Interviewer: The site features a histidine on a loop, which the starting nanobody meets with both its framework and CDR2. The target is the putative Se/S carrier protein-like domain-containing protein from Porphyromonas crevioricanis.

Target sequence: MAGCNSFYVIFASTRAFLQALERIRKADIPHQVRTVPDYLHPECGMCLYIPAAYRSQSEEKIGQQPDTLFID

Starting nanobody: QVQLQESGGGLVQPGGSLRLSCAASGDFSSINKVGWYRQAPGHQRELVAVKLGSSSTNYTESVKGRFTISRDNARKMVYLQMNSLKPEDTAVYYCNAAPLFLSSGRLDSDDYWGQGTQVTVSS

The two are predicted to dock like this:
């Protein structure tokens, strides 16, 4: 098991990212904004990096964004 | 492991359409990046289309509005619908698929590739 206990959320658009970020901030969920690697050719080049302990709460808050990809 | 096999290439006149298919065998459920790349003689392989997860797509500028990538998880298929084909679309097209995962807090992938299918657009 890797020493990282976090997950990424990748978004289909900048609009989806910004909406998710606002909800995560309002819920006081710990997070970092990180860049999506260029080899993935993302439409939105920013993603969220969140501690695994907040996975369920994050899914709830982002849940009206069905076009997201969670990676752990 | 995943193995990929392309089909649907061929000879077509300018303005025509083709649908490329990519059949996956093995563990397709772990695949969250799918894509199509192409390589013409004397050129480096280039991105055509990529799909991340269920709805995030991107295309190289020269094919936007003409090409559509799609995925059918039940049939383990990836498709590339190519409309309004031009001679400059002539290339070998390769199917790509990868699981994405975190390695030491960073996003990484383990890419699989098909053998390629030739598309030739000529009048």

How should we read what follows?

Designer: Every structure and change in binding is a computational prediction, not an observation. Numbering is sequential along each chain, with no antibody scheme. Each round mutates the reference, the best design so far.

Interviewer: What does Asn32→Phe in the binder's CDR1 do?

Designer: It brings a large predicted loss. Asn32 rests against the target's Leu69, and with Phe the complex cannot be placed reliably. The ring may be too bulky there.

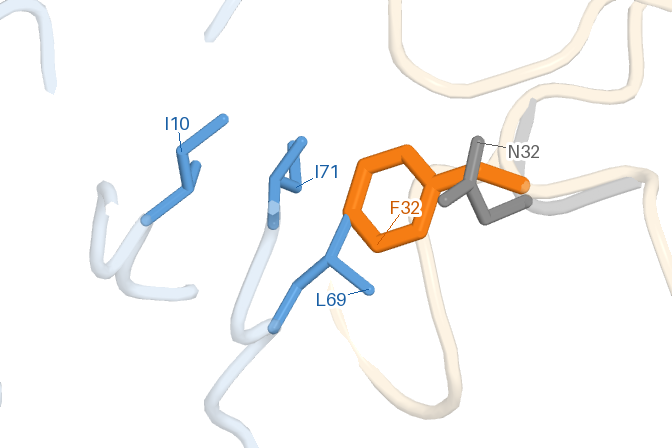
Asn32→Phe on the earlier pose near Leu69, with the old side chain gray, the new one orange and target residues blue. In every panel, a dashed line is a polar contact in that particular model; the discussion ignores those that don't recur across predictions.

Interviewer: And Val50→Ala in CDR2?

Designer: Computed binding goes down sharply. Val50 lies against the target's His41, and Ala yields no dependable structure. The smaller side chain perhaps supports the histidine or the binder's own loop less well.

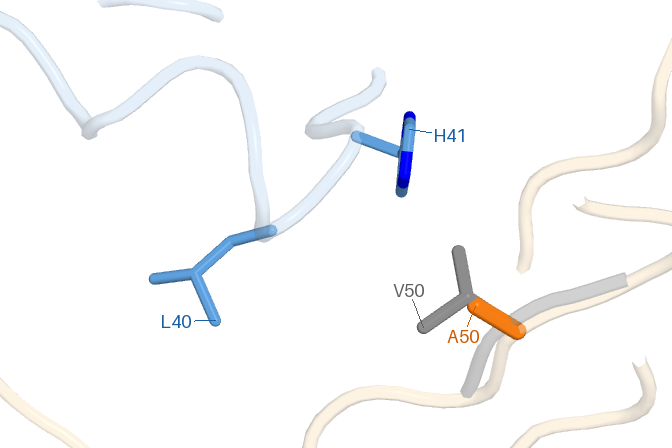
Val50→Ala on the earlier pose, beside the target's Leu40 and His41.

Interviewer: What about Leu52→Phe in CDR2 with Gly105→Val in CDR3?

Designer: The pair is expected to hurt badly. Leu52 contacts the target's Leu40, while Gly105's backbone hydrogen-bonds to its Tyr8 and Arg34. The variant's placement is uncertain, and either enlargement could be responsible.

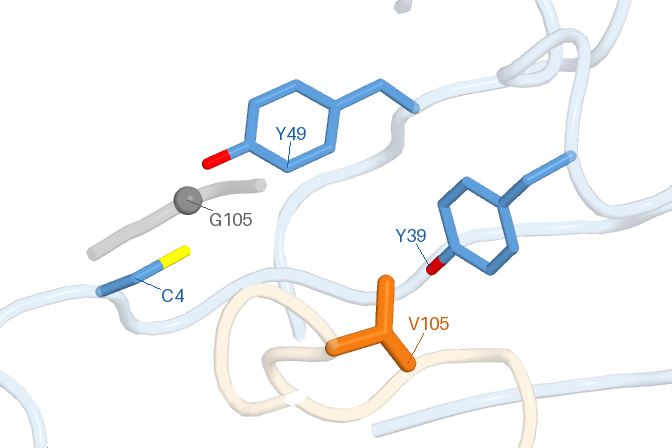
Gly105→Val on the earlier pose, near the target's Tyr39 and Tyr49.

Interviewer: Ser55→Gly in CDR2 with Arg106→Lys in CDR3?

Designer: Another large predicted loss, with no trustworthy arrangement. Ser55 touches the target's Asp67, and Arg106 only grazes its Tyr8. Glycine might loosen CDR2, but the effects can't be separated.

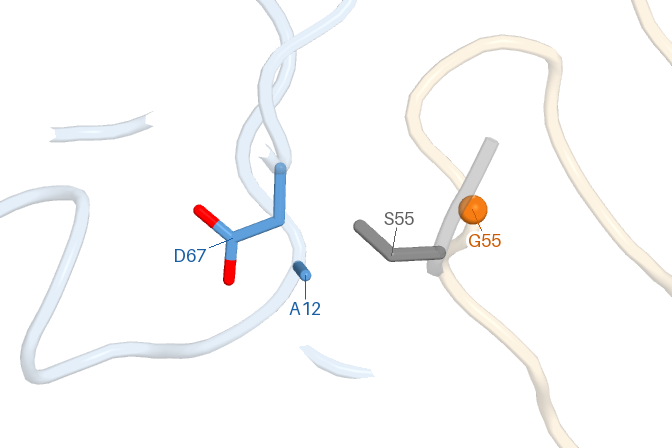
Ser55→Gly on the earlier pose, near the target's Ala12 and Asp67.

Interviewer: How does Leu102→Ile in CDR3 fare?

Designer: It is predicted to boost binding greatly and becomes the reference. Ile keeps Leu's contacts with the target's Phe7, Tyr8 and Asp72 and adds Ile71, while the binder's Leu107 picks up the target's Ile10. Branching closer to the backbone seems to suit this largely nonpolar patch of strands.

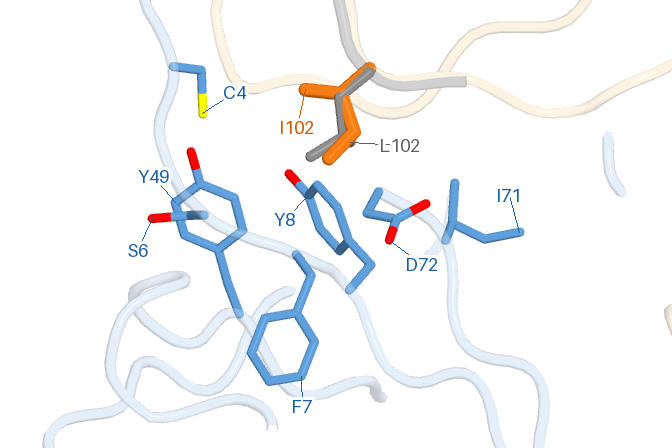
Leu102→Ile among the target's Phe7, Tyr8, Ile71 and Asp72.

Interviewer: What happens with Arg106→Asp?

Designer: Computed binding holds steady, so Arg stays. Asp brushes the target's Arg34 as well as Tyr8, and the binder's Ser109 gains a backbone hydrogen bond to the target's Tyr39. Tolerating a charge reversal suggests that position 106 is peripheral.

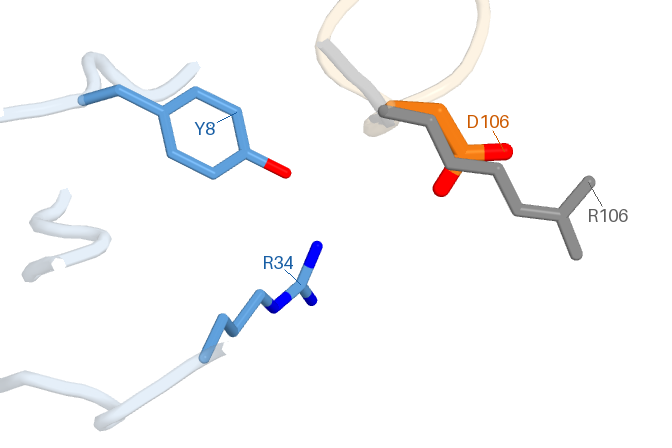
Arg106→Asp beside the target's Tyr8 and Arg34.

Interviewer: And Leu100→Ala in CDR3?

Designer: That is predicted to diminish binding severely, and no convincing complex emerges. Leu100 spans the target's Leu40 and Ile71, a hydrophobic gap that Ala is probably too short to fill.

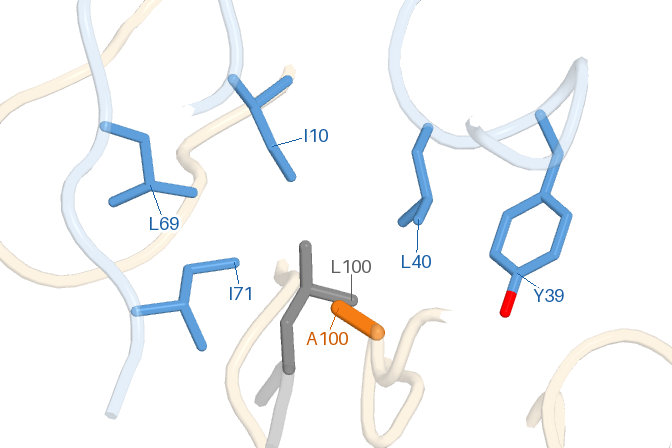
Leu100→Ala near the target's Leu40 and Ile71.

Interviewer: What about Ile102→Tyr?

Designer: Computed binding drops steeply. Ile's fit against the target's Phe7, Tyr8, Ile71 and Asp72 gives way to an uncertain placement. A long, rigid ring may not fit that space.

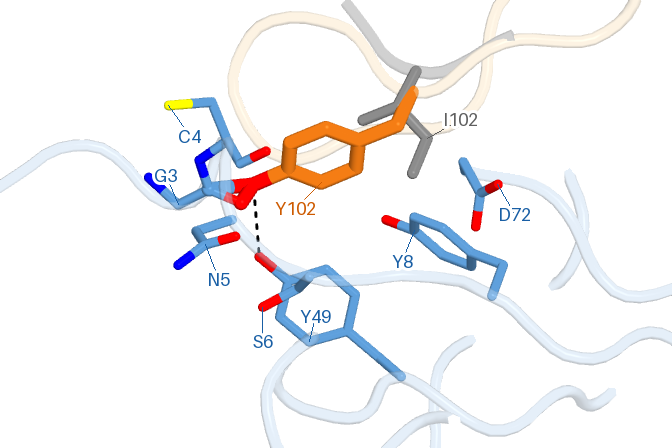
Ile102→Tyr near the target's Ser6, Tyr8 and Asp72.

Interviewer: Gly105→Ile?

Designer: It is expected to hurt greatly, leaving no reliable structure. A branched side chain probably obstructs the close backbone approach to the target's Tyr8 and Arg34. That would also fit the earlier pair containing Val105.

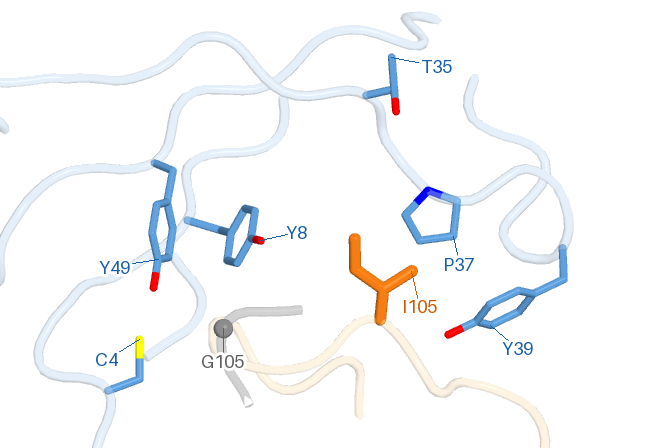
Gly105→Ile on the earlier pose, near the target's Tyr8, Pro37 and Tyr39.

Interviewer: And Ile102→Lys?

Designer: A large predicted loss, again without a credible complex. The target's Asp72 offers a negative charge nearby, but Ile also covers Phe7, Tyr8 and Ile71, where a flexible, charged chain is likely a poor substitute.

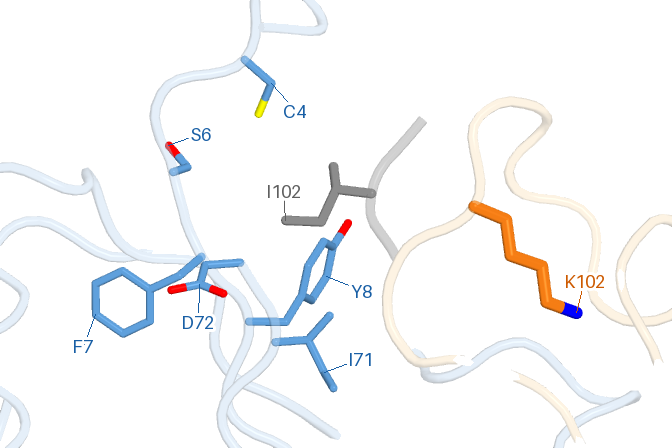
Ile102→Lys on the earlier pose, near the target's Phe7, Tyr8 and Asp72.

Interviewer: What comes of Ser104→Gly with Leu107→Ile, both in CDR3?

Designer: A predicted gain, and both enter the reference. Neither Ser nor Gly at 104 steadily touches the target. Like Leu, Ile107 sits against the target's Tyr8, Ile10, Pro37 and Ile71, with a backbone hydrogen bond to Tyr39. The binder's Asp108 gains a backbone bond to Tyr39 too, while its Leu52 leaves the target's Pro42. The loop may settle better, but neither mutation can be credited alone.

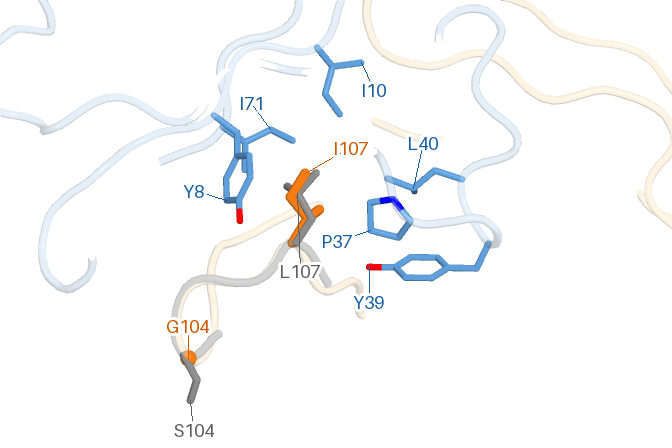
Leu107→Ile and Ser104→Gly, with the target's Tyr8, Ile10, Pro37 and Tyr39.

Interviewer: Asn58→His in CDR2?

Designer: Computed binding falls a long way. Asn58 hydrogen-bonds to the backbone of the target's His41, whereas the new ring merely leans on that residue. The binder's framework Tyr37 loses its hydrogen bond to His41 as well. Renewed contact between the binder's Ser55 and the target's Asp67 apparently can't compensate.

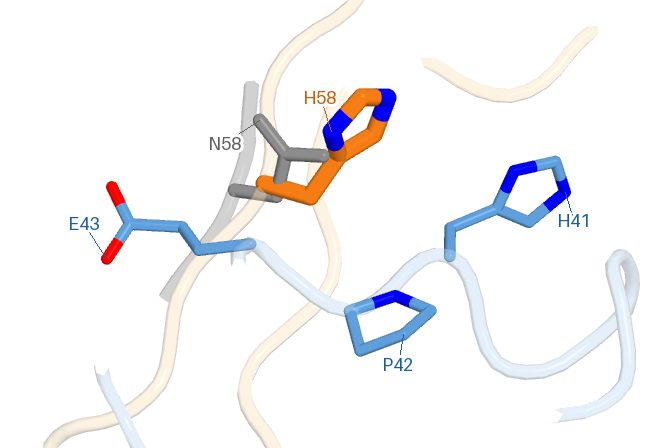
Asn58→His beside the target's His41, Pro42 and Glu43.

Interviewer: How about Ser56→Ile, also in CDR2?

Designer: It is expected to help, and it joins the reference. Ser reaches only the target's Ala12, while Ile adds Ile10, Phe11, Asp67 and Thr68. Covering that partly nonpolar surface seems to outweigh the binder's Asn32 and Val50 losing touch with the target's Leu69 and His41, respectively.

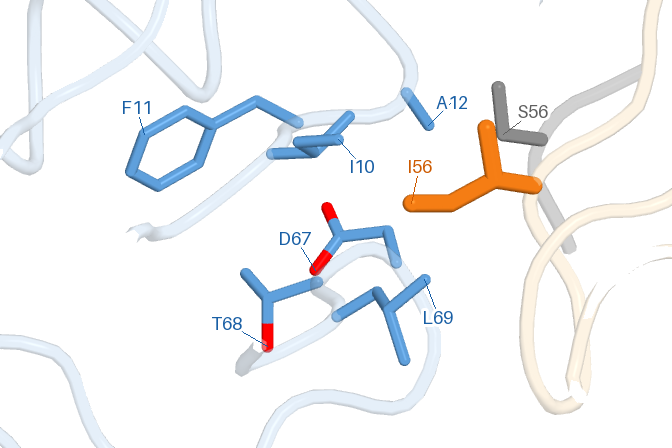
Ser56→Ile with the target's Ile10, Phe11, Ala12, Asp67 and Thr68.

Interviewer: And Ile107→Asn?

Designer: That is predicted to diminish binding sharply. Asn keeps none of Ile's steady contacts, presumably because a polar amide suits the hydrophobic patch poorly. The binder shifts: its Lys33 and Phe101 meet the target's Tyr39, its Ile102 trades Phe7 and Asp72 for Ile10, and its Gly105 loses the bond to Tyr8.

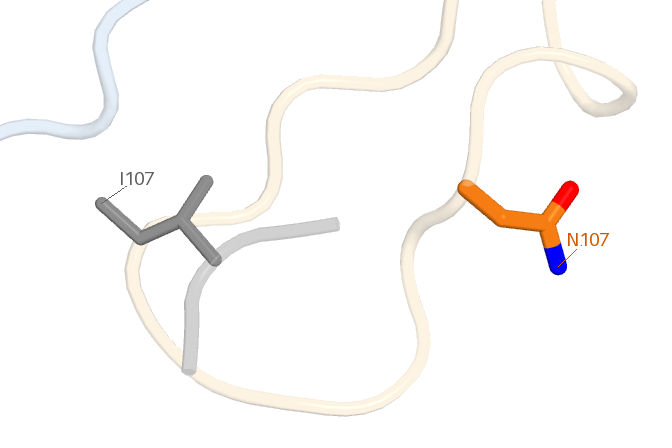
Ile107→Asn with the old binder laid onto the new pose and no target residue close enough to draw.

Interviewer: Leu100→Phe with Arg106→Ile?

Designer: A large predicted loss, with no dependable placement. Phe may crowd the target's Leu40 and Ile71, where Leu fits. Position 106 only skims Tyr8 and tolerates Asp, so I suspect the Phe, though this round doesn't isolate it.

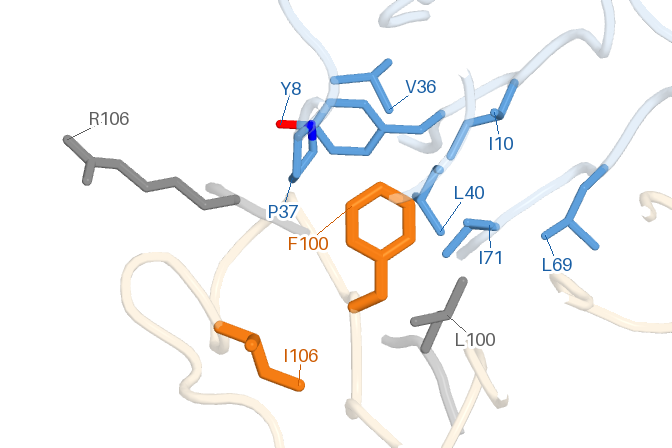
Leu100→Phe and Arg106→Ile, with the target's Tyr8, Leu40 and Ile71.

Interviewer: What does Ser109→Lys do in CDR3?

Designer: Predicted binding is essentially unchanged, so Ser remains. Both side chains rest on the target's Tyr39, and the added length and charge find no new partner.

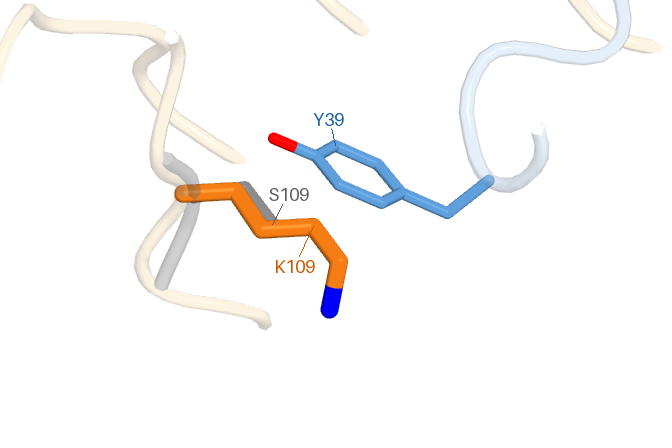
Ser109→Lys beside the target's Tyr39.

Interviewer: And its neighbor, Asp108→Gly?

Designer: Computed binding stays level, and the reference keeps Asp. The hydrogen bond to the target's Tyr39 comes from the binder's backbone, which glycine supplies too.

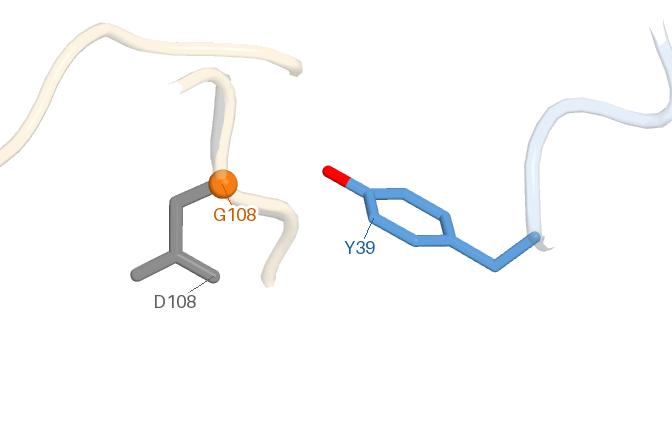
Asp108→Gly beside the target's Tyr39.

Interviewer: Asn58→Asp?

Designer: It is expected to hurt a great deal. Asn bonds to the target's His41 backbone and touches Glu43, while Asp contacts only Pro42. Asp lacks the amide's hydrogen-bond donor and may be repelled by Glu43. The binder also loses its Tyr37 bond to His41 and its Lys33 contact with Leu40, although its Ile107 now reaches Leu40.

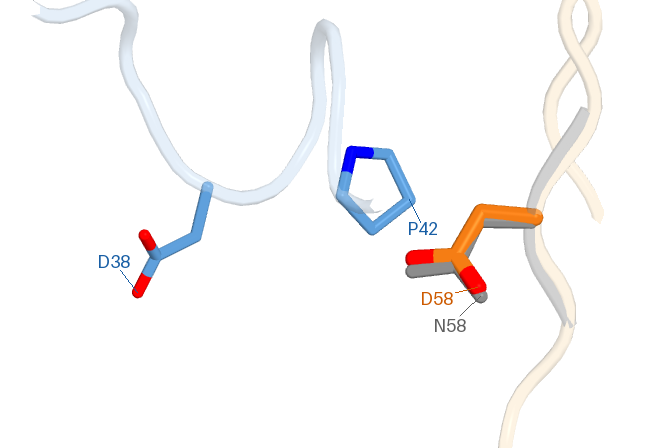
Asn58→Asp with the old binder laid onto the new pose, near the target's Asp38 and Pro42.

Interviewer: What about Ile56→Leu with Asn58→Ile?

Designer: Computed binding goes down. Leu56 keeps Ile's contacts except the target's Thr68. Ile58 lies against the target's His41 and Glu43 without the hydrogen bond, and the binder's Lys64 gains a salt bridge to Glu43. The missing bond fits the other losses at 58, but either mutation could contribute.

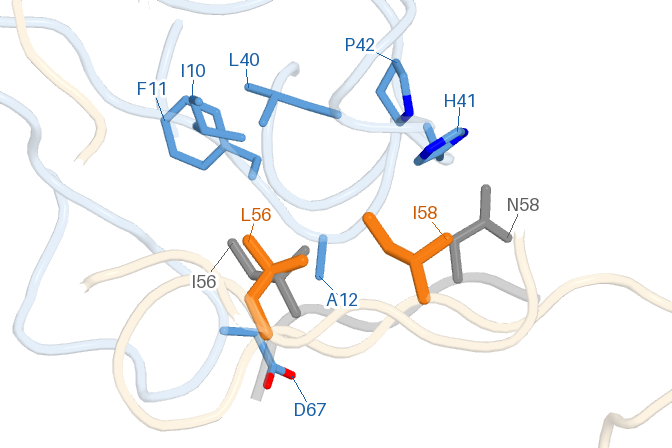
Ile56→Leu and Asn58→Ile, with the target's Ile10, Phe11, Ala12 and His41.

Interviewer: Which design is best overall?

Designer: The one carrying Ser56→Ile, Leu102→Ile, Ser104→Gly and Leu107→Ile. It shows a large predicted gain over the start, with a confidently modelled interface.

Final nanobody: QVQLQESGGGLVQPGGSLRLSCAASGDFSSINKVGWYRQAPGHQRELVAVKLGSSITNYTESVKGRFTISRDNARKMVYLQMNSLKPEDTAVYYCNAAPLFISGGRIDSDDYWGQGTQVTVSS

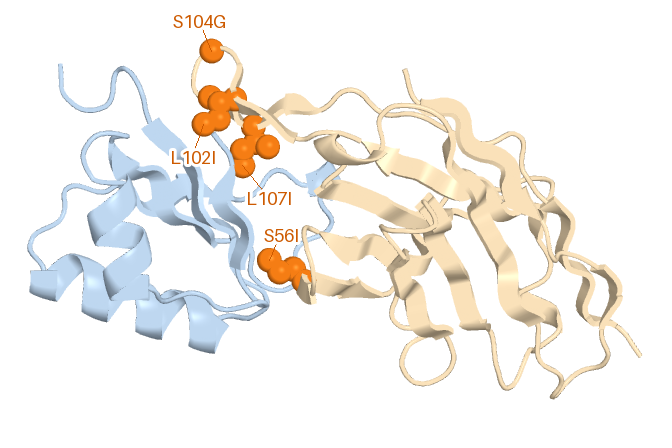
The final complex, with the target pale blue, the binder pale orange and the mutated side chains as orange spheres.

Interviewer: So what does this target want from a binder?

Designer: The predictions favor medium-sized aliphatic side chains on its hydrophobic surface: Ile102 against the target's Phe7, Tyr8 and Ile71, Leu100 across Leu40 and Ile71, Ile107 over Tyr8, Ile10 and Pro37, and Ile56 by Phe11 and Ala12. They also favor hydrogen bonds from the binder's Asn58 and Tyr37 to His41, and from its Gly105 backbone to Tyr8 and Arg34.

The binder's positions 106, 108 and 109 each accept a change of charge with little predicted effect. The predictions argue against rings at 32 or 102, lysine at 102, a polar amide at 107, shrinking Val50 or Leu100, branched side chains at 105, and giving up Asn58.